Sequence changes in a minibinder designed against acyl carrier protein

The starting design was a helical minibinder of 82 residues that laid its third and fourth helices across the strands and adjoining loops of its target, acyl carrier protein from Synechococcales. All structures and changes in binding were computed, not measured.

Target sequence: MNSLEMENEIRTLLGNSDIGLLEGLLVDSADWGVNIRMTLNNEFVEVDLIKNWDGFEMILLDDQKRDSIQIDELQDILQILKSHY

Starting binder sequence: MKLKDEALKILYEMYKRGDRDYEKNYEIFMRIAEKRSGEKKKLLKAYAKQFKFVMEKIKPNPEMPLSYREFIIKRFAEVLSQ

Modelled complex:
């Protein structure tokens, strides 16, 4: 999947989702993966999807706790966002 | 970007230290962040902690460029310059 196809899939997933009020979506792909920024339910949300052998390592920007979550497919993002926001 | 020169100097100094001294880069990030207030301080601290976490915990993809750590530093600099 090339960078443009990945960006469009992410925009479609988030745009069609019921995760909340979403504004200001920016999707920025690079060699390492994808950076996603948005306002979700009036909170700034930044997500990094770091490419690996099995899919992506997902990191949510958070100043209190650091953890990463292995995701196998892009749609897995929705469940994680729903649980945190 | 109003603080672009300061951000570029920070990027250059941190790049010269490289991966071997990422704890020092983290301390510098936090010191810079603590000089700010409100949401900006919160975001800058979050990027500093993300940098440290990535340097310690994320297994690099053998095919992935080393640019992700540079991306985190870039995001820090962008927010610092706002």
């Amino acid at each position: 999947m090339n960078s443009l196809e990945m960006e469009n899939e992410i925009r479609t997933l988030l745009g069609n989702s019921d995760i909340g009020l979403l504004e200001g979506l920016l999707v920025d792909s690079a060699d390492w993966g994808v950076n996603i920024r948005m306002t979700l339910n009036n909170e700034f949300v930044e997500v990094d999807l770091i490419k690996n052998w099995d899919g992506f390592e997902m990191i949510l920007l958070d100043d209190q706790k650091r953890d990463s979550i292995q995701i196998d497919e892009l749609q897995d993002i929705l469940q994680i966002l729903k649980s945190h926001y | 970007m109003k603080l672009k020169d300061e951000a570029l100097k920070i990027l250059y100094e941190m790049y010269k230290r490289g991966d071997r001294d990422y704890e020092k880069n983290y301390e510098i990030f936090m010191r810079i962040a603590e000089k700010r207030s409100g949401e900006k301080k919160k975001l800058l601290k979050a990027y500093a902690k993300q940098f440290k976490f990535v340097m310690e915990k994320i297994k690099p993809n053998p095919e992935m460029p080393l640019s992700y750590r540079e991306f985190i530093i870039k995001r820090f600099a962008e927010v610092l310059s706002q």

On binder helix 3, Tyr47 and Gln50 hydrogen-bonded to target Glu46 and Asp48, respectively, while Ala46, Phe53 and Ile58 covered the region around target Ile59 and Leu61. On helix 4, Met64, Pro65, Tyr68 and Phe71 gathered around target Trp32, and Arg75 reached target Arg37 and Glu46. Each candidate was made from and compared with the reference, the best design up to that point.

The first candidate, p.Arg75Leu, came out far behind in the prediction. Binder Arg75 had formed a salt bridge with target Glu46 while lying against the similarly charged target Arg37. Leucine could not form that bridge, which may explain why no reliable pose emerged.

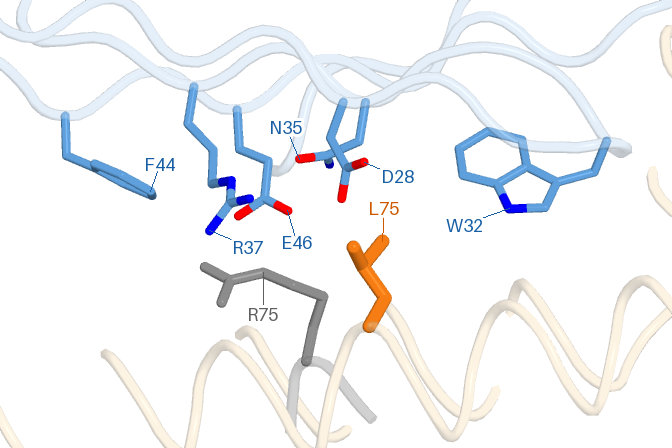
The p.Arg75Leu change on the reference pose, with the old side chain gray, the new one orange, and target residues including Arg37 and Glu46 blue. Throughout, dashed lines are the polar contacts of just the one model drawn; the text goes by what most predictions agree on, which may be fewer bonds.

With p.Ala46Glu, binding was much less likely by the model. The binder's small alanine had fitted against target Leu61 and Asp63, and the candidate could not be placed with confidence. Glutamate probably crowded this spot and brought a negative charge too near the aspartate.

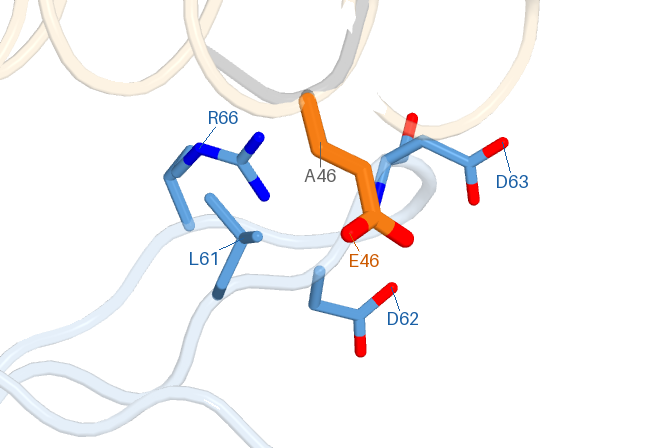
The p.Ala46Glu change on the reference pose, beside target Leu61, Asp62, Asp63 and Arg66.

The change p.Arg75Tyr also fell far behind in the prediction and gave no dependable pose. A ring able to hydrogen-bond served no better than leucine, suggesting that arginine's charge or reach mattered near target Glu46.

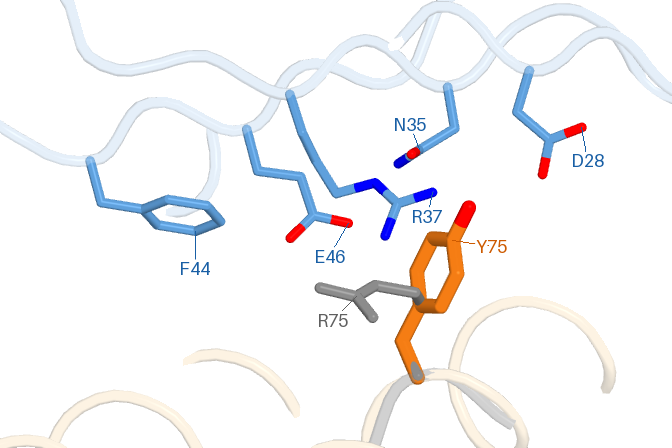
The p.Arg75Tyr change on the reference pose, near target Arg37, Phe44 and Glu46.

By the model, p.Asn61Phe made binding far less likely. Asn61, in a binder loop, had rested against target Asn52. A bulky hydrophobic ring may have suited neither that polar neighbor nor the loop's shape, although the pose was too uncertain to tell.

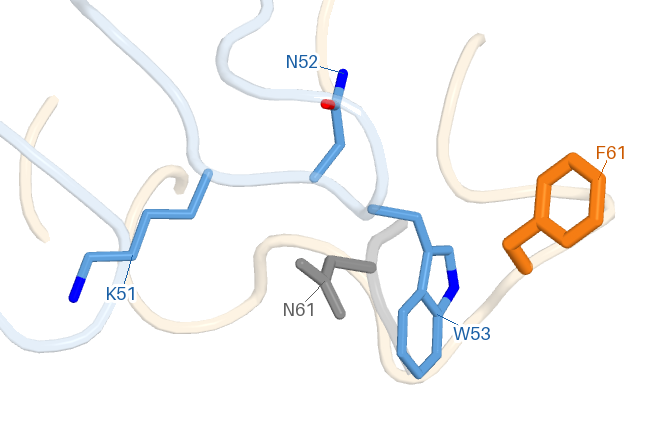
The p.Asn61Phe change on the reference pose, with target Lys51, Asn52 and Trp53.

The p.Val54Ile candidate came out about level in the prediction and was not kept. Valine and isoleucine alike only grazed target Ile59 from helix 3, so the extra carbon added little. Binder Ala46 lost contact with target Asp63 at no evident cost.

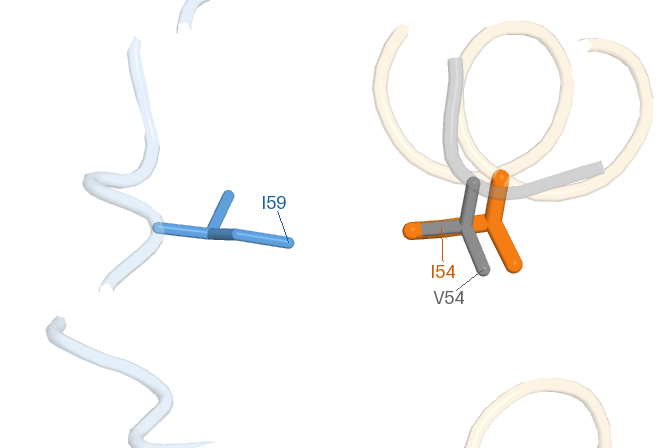
The p.Val54Ile change beside target Ile59.

The prediction put p.Phe71Leu far behind. The binder's phenylalanine had packed against target Trp32 and Asn35, and with leucine no convincing pose was found. Since both residues are hydrophobic, the site appeared to need the size or flat face of the ring.

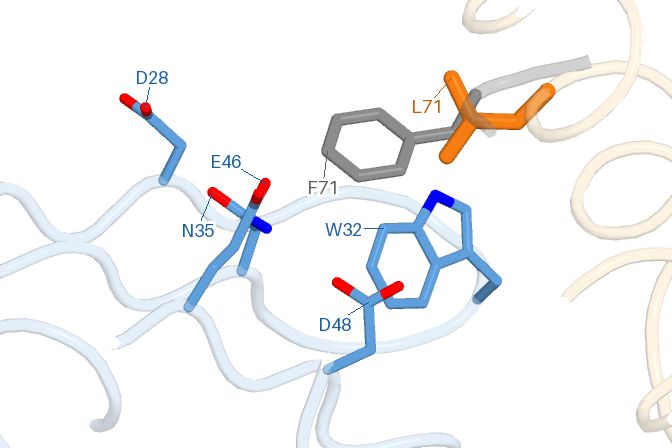
The p.Phe71Leu change among target residues including Trp32 and Asn35.

The model judged p.Lys49Gln about as likely to bind as the starting design, which remained the reference. On helix 3, Lys49 had leaned on target Asp63 and hydrogen-bonded to its backbone, whereas glutamine merely brushed target Arg66. That hydrogen bond therefore seemed dispensable.

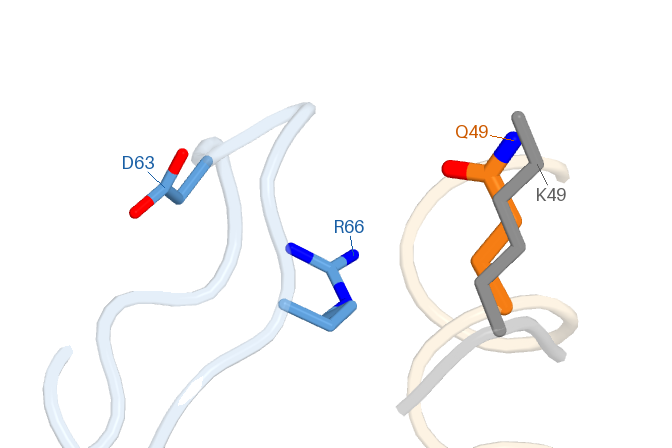
The p.Lys49Gln change with target Asp63 and Arg66.

The change p.Pro65Ala came out far ahead in the prediction and was carried forward in a new reference. Near the start of helix 4, proline had touched target Asp31 and Trp32, while alanine made no lasting target contact. Elsewhere, binder Val54 gained packing against target Ile50, and binder Glu78 formed a salt bridge with target Arg37. Binder Leu43, Lys49 and Met64 lost their respective contacts with target Phe44, Asp63 and Ile50. Replacing rigid proline with helix-favoring alanine may have let the helix settle differently against the target, making the benefit indirect.

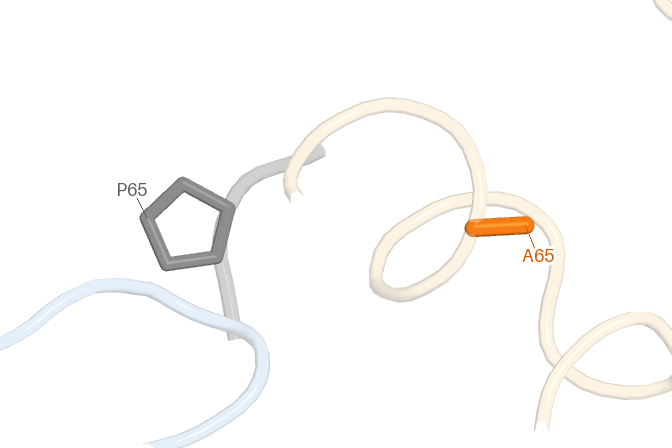
The p.Pro65Ala change, with the previous binder laid onto the new pose.

With p.Arg36Tyr, the predicted likelihood of binding hardly moved, and the reference stood. Neither side chain engaged the target steadily from this binder loop, and the loss of a contact between binder Lys49 and target Arg66 had little apparent effect.

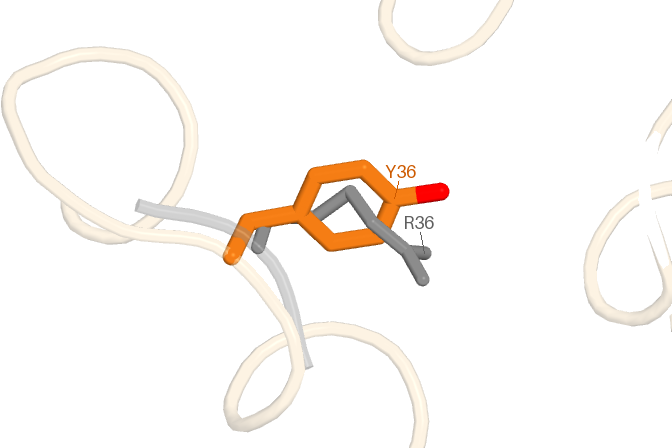
The p.Arg36Tyr change, with no target residue near enough to draw.

The p.Tyr68Trp candidate was far less likely to bind, by the model. Binder Tyr68 had packed against target Trp32 and Asp48 and hydrogen-bonded to the latter. Tryptophan, larger and lacking the hydroxyl, presumably could not reproduce that fit, and no trustworthy pose resulted.

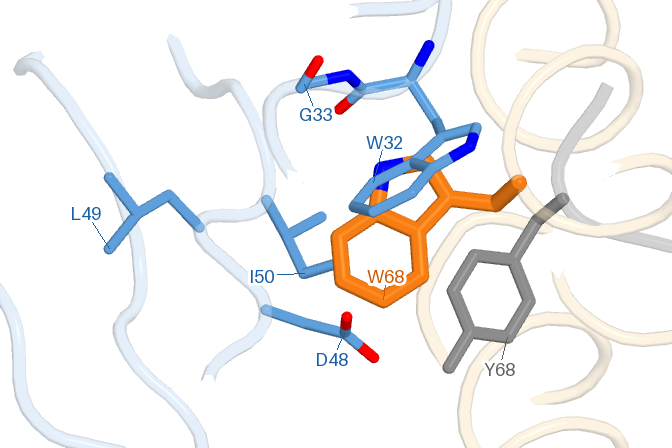
The p.Tyr68Trp change on the reference pose, near target Trp32, Asp48 and Ile50.

For p.Pro60Gly, the prediction was essentially unchanged, and proline was retained. This binder loop position had no consistent target contact before or after, and any added flexibility seemed to matter little.

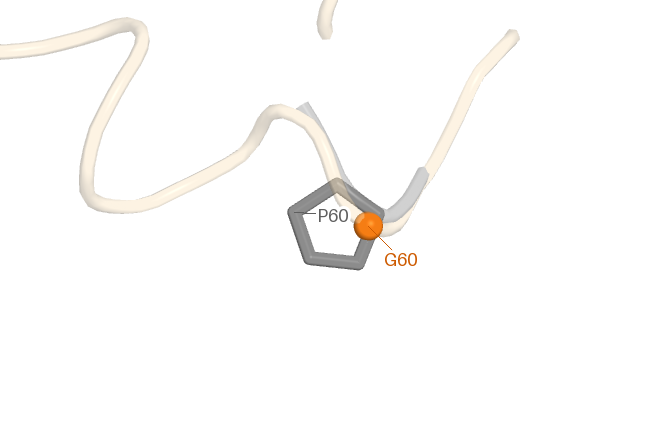
The p.Pro60Gly change, with no target residue in range.

The change p.Tyr68Val finished far behind in the prediction. The binder adopted a different pose, in which valine met target Arg66 instead of Trp32 and Asp48. With both a larger and a smaller replacement disfavored, tyrosine's ring and hydroxyl appeared to help fix the binder's position.

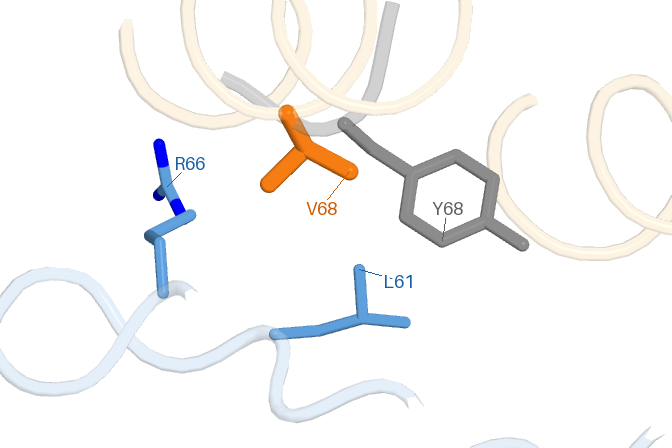
The p.Tyr68Val change near target Leu61 and Arg66, with the previous binder laid onto the new pose.

Binding became much less likely in the model with p.Met64Tyr. Binder Met64 had lain against target Trp32, and tyrosine touched both Trp32 and Asp31. Among other shifts, binder Ser67 gained a hydrogen bond to target Asp31, while binder Lys57 lost a salt bridge with target Glu57. The stiff ring may have displaced the binder slightly, but these mixed contacts did not clearly explain so large a setback.

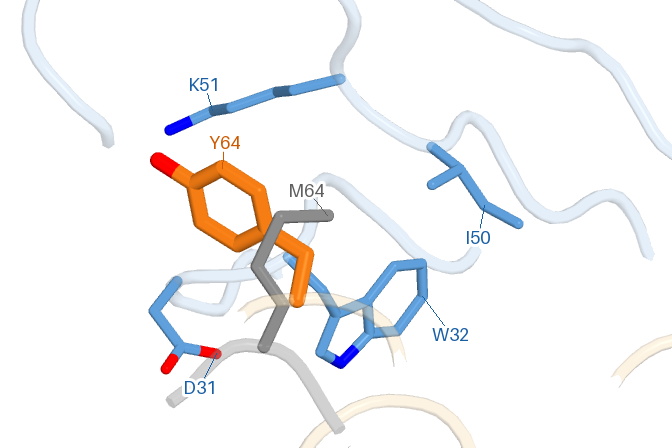
The p.Met64Tyr change with target Asp31, Trp32, Ile50 and Lys51.

At the same position, p.Met64Asp likewise came out far behind in the prediction. Aspartate scarcely reached target Trp32. Despite some gains elsewhere, binder Gln50 lost its hydrogen bond to target Asp48, and binder Ala46 its packing against target Leu61. In this reference, the short, charged side chain seemed to loosen the fit at Trp32 and disturb helix 3 as well.

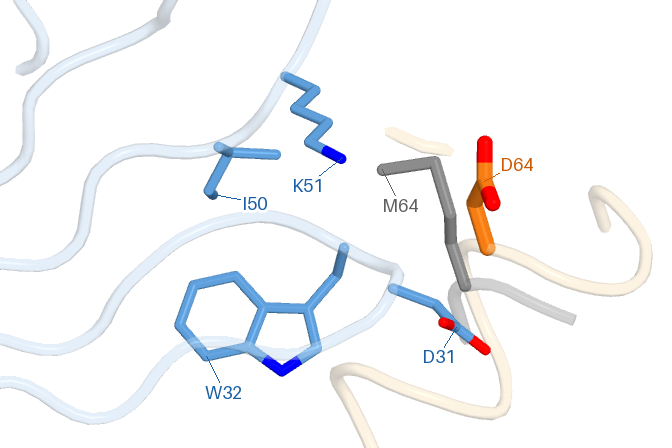
The p.Met64Asp change with target Asp31, Trp32, Ile50 and Lys51.

The p.Arg69Leu candidate came out ahead in the prediction and became the reference, retaining p.Pro65Ala. Neither residue at this helix 4 position held a target contact. However, binder Ile58 now packed against target Ile50, Glu57 and Ile59, while binder Lys57 gave up its contacts with target Glu57 and Ser68. Leucine may have altered how the binder's helices sat together, exchanging polar contacts for more hydrophobic packing.

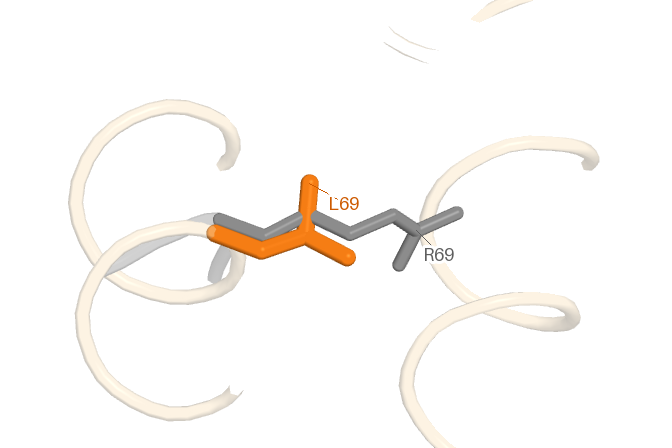
The p.Arg69Leu change, with no target residue close enough to show.

Repeated on this new reference, p.Met64Asp came out roughly even in the prediction and was not adopted. Methionine had touched target Trp32 and Lys51, and this time aspartate kept the Trp32 contact. That may explain the milder result, and it suggested that the cost of a change depended on the surrounding sequence.

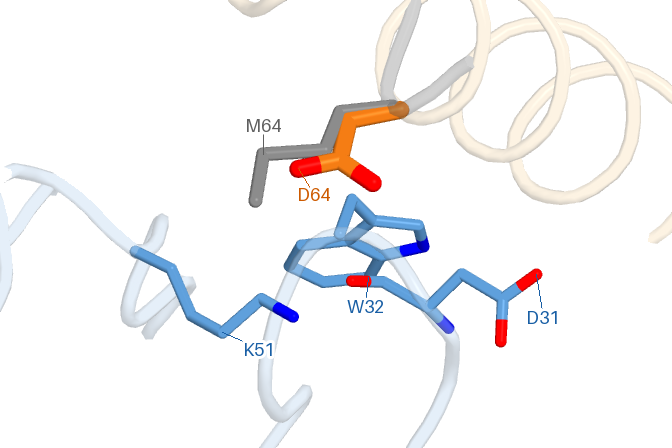
The p.Met64Asp change with target Asp31, Trp32 and Lys51.

The change p.Tyr15Leu left binding about as likely by the model and was set aside. Neither residue made steady target contact from helix 1. The salt bridge between binder Arg75 and target Glu46 disappeared without a clear penalty, so that bridge alone might not account for the value of Arg75.

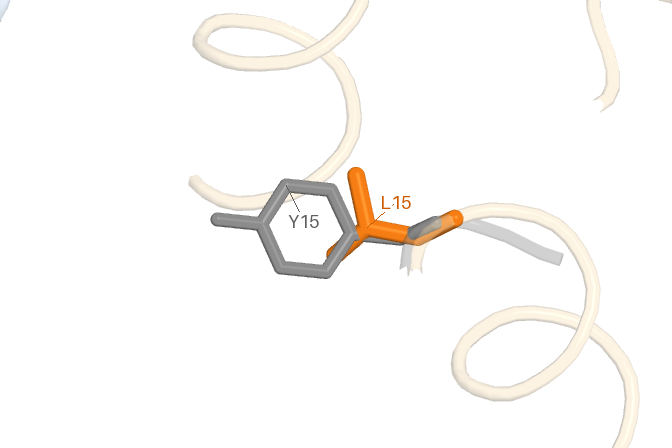
The p.Tyr15Leu change, with no target residue nearby.

The best design overall was p.Pro65Ala + p.Arg69Leu, which came out far ahead of the starting design in the prediction and had a confidently modelled interface.

Final binder sequence: MKLKDEALKILYEMYKRGDRDYEKNYEIFMRIAEKRSGEKKKLLKAYAKQFKFVMEKIKPNPEMALSYLEFIIKRFAEVLSQ

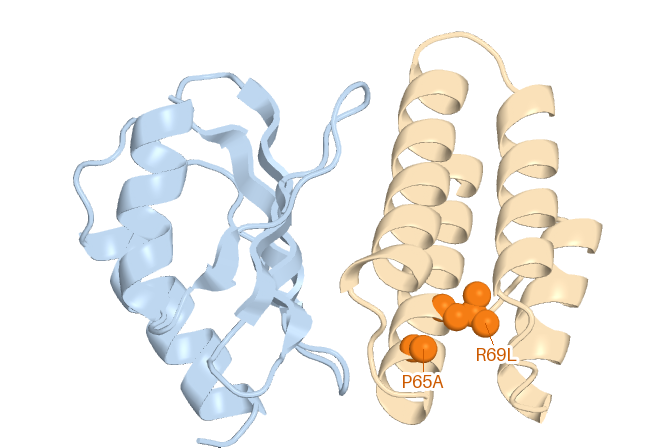
The final complex, with the target pale blue, the binder pale orange, and the side chains of p.Pro65Ala + p.Arg69Leu as orange spheres.

Taken together, the predictions favored a binder that covered target Trp32, Ile50, Ile59 and Leu61 while supplying polar partners to the charged residues nearby. On binder helix 4, they preferred tyrosine at 68 for target Trp32 and Asp48, an aromatic ring at 71 for target Trp32 and Asn35, and arginine at 75 near target Glu46, with Glu78 pairing with target Arg37. On helix 3, they preferred a small residue at 46. Binder Tyr47 and Gln50 supplied hydrogen bonds, and Phe53 and Ile58 hydrophobic packing, although these four were never varied. Alanine at 65 and leucine at 69 were favored without steady target contacts of their own. The changes to avoid were replacing binder Tyr68, Phe71 or Arg75, placing a long acidic residue at 46, and adding bulky rings at 61 or 64, while aspartate at 64 was tolerated only once Leu69 was present.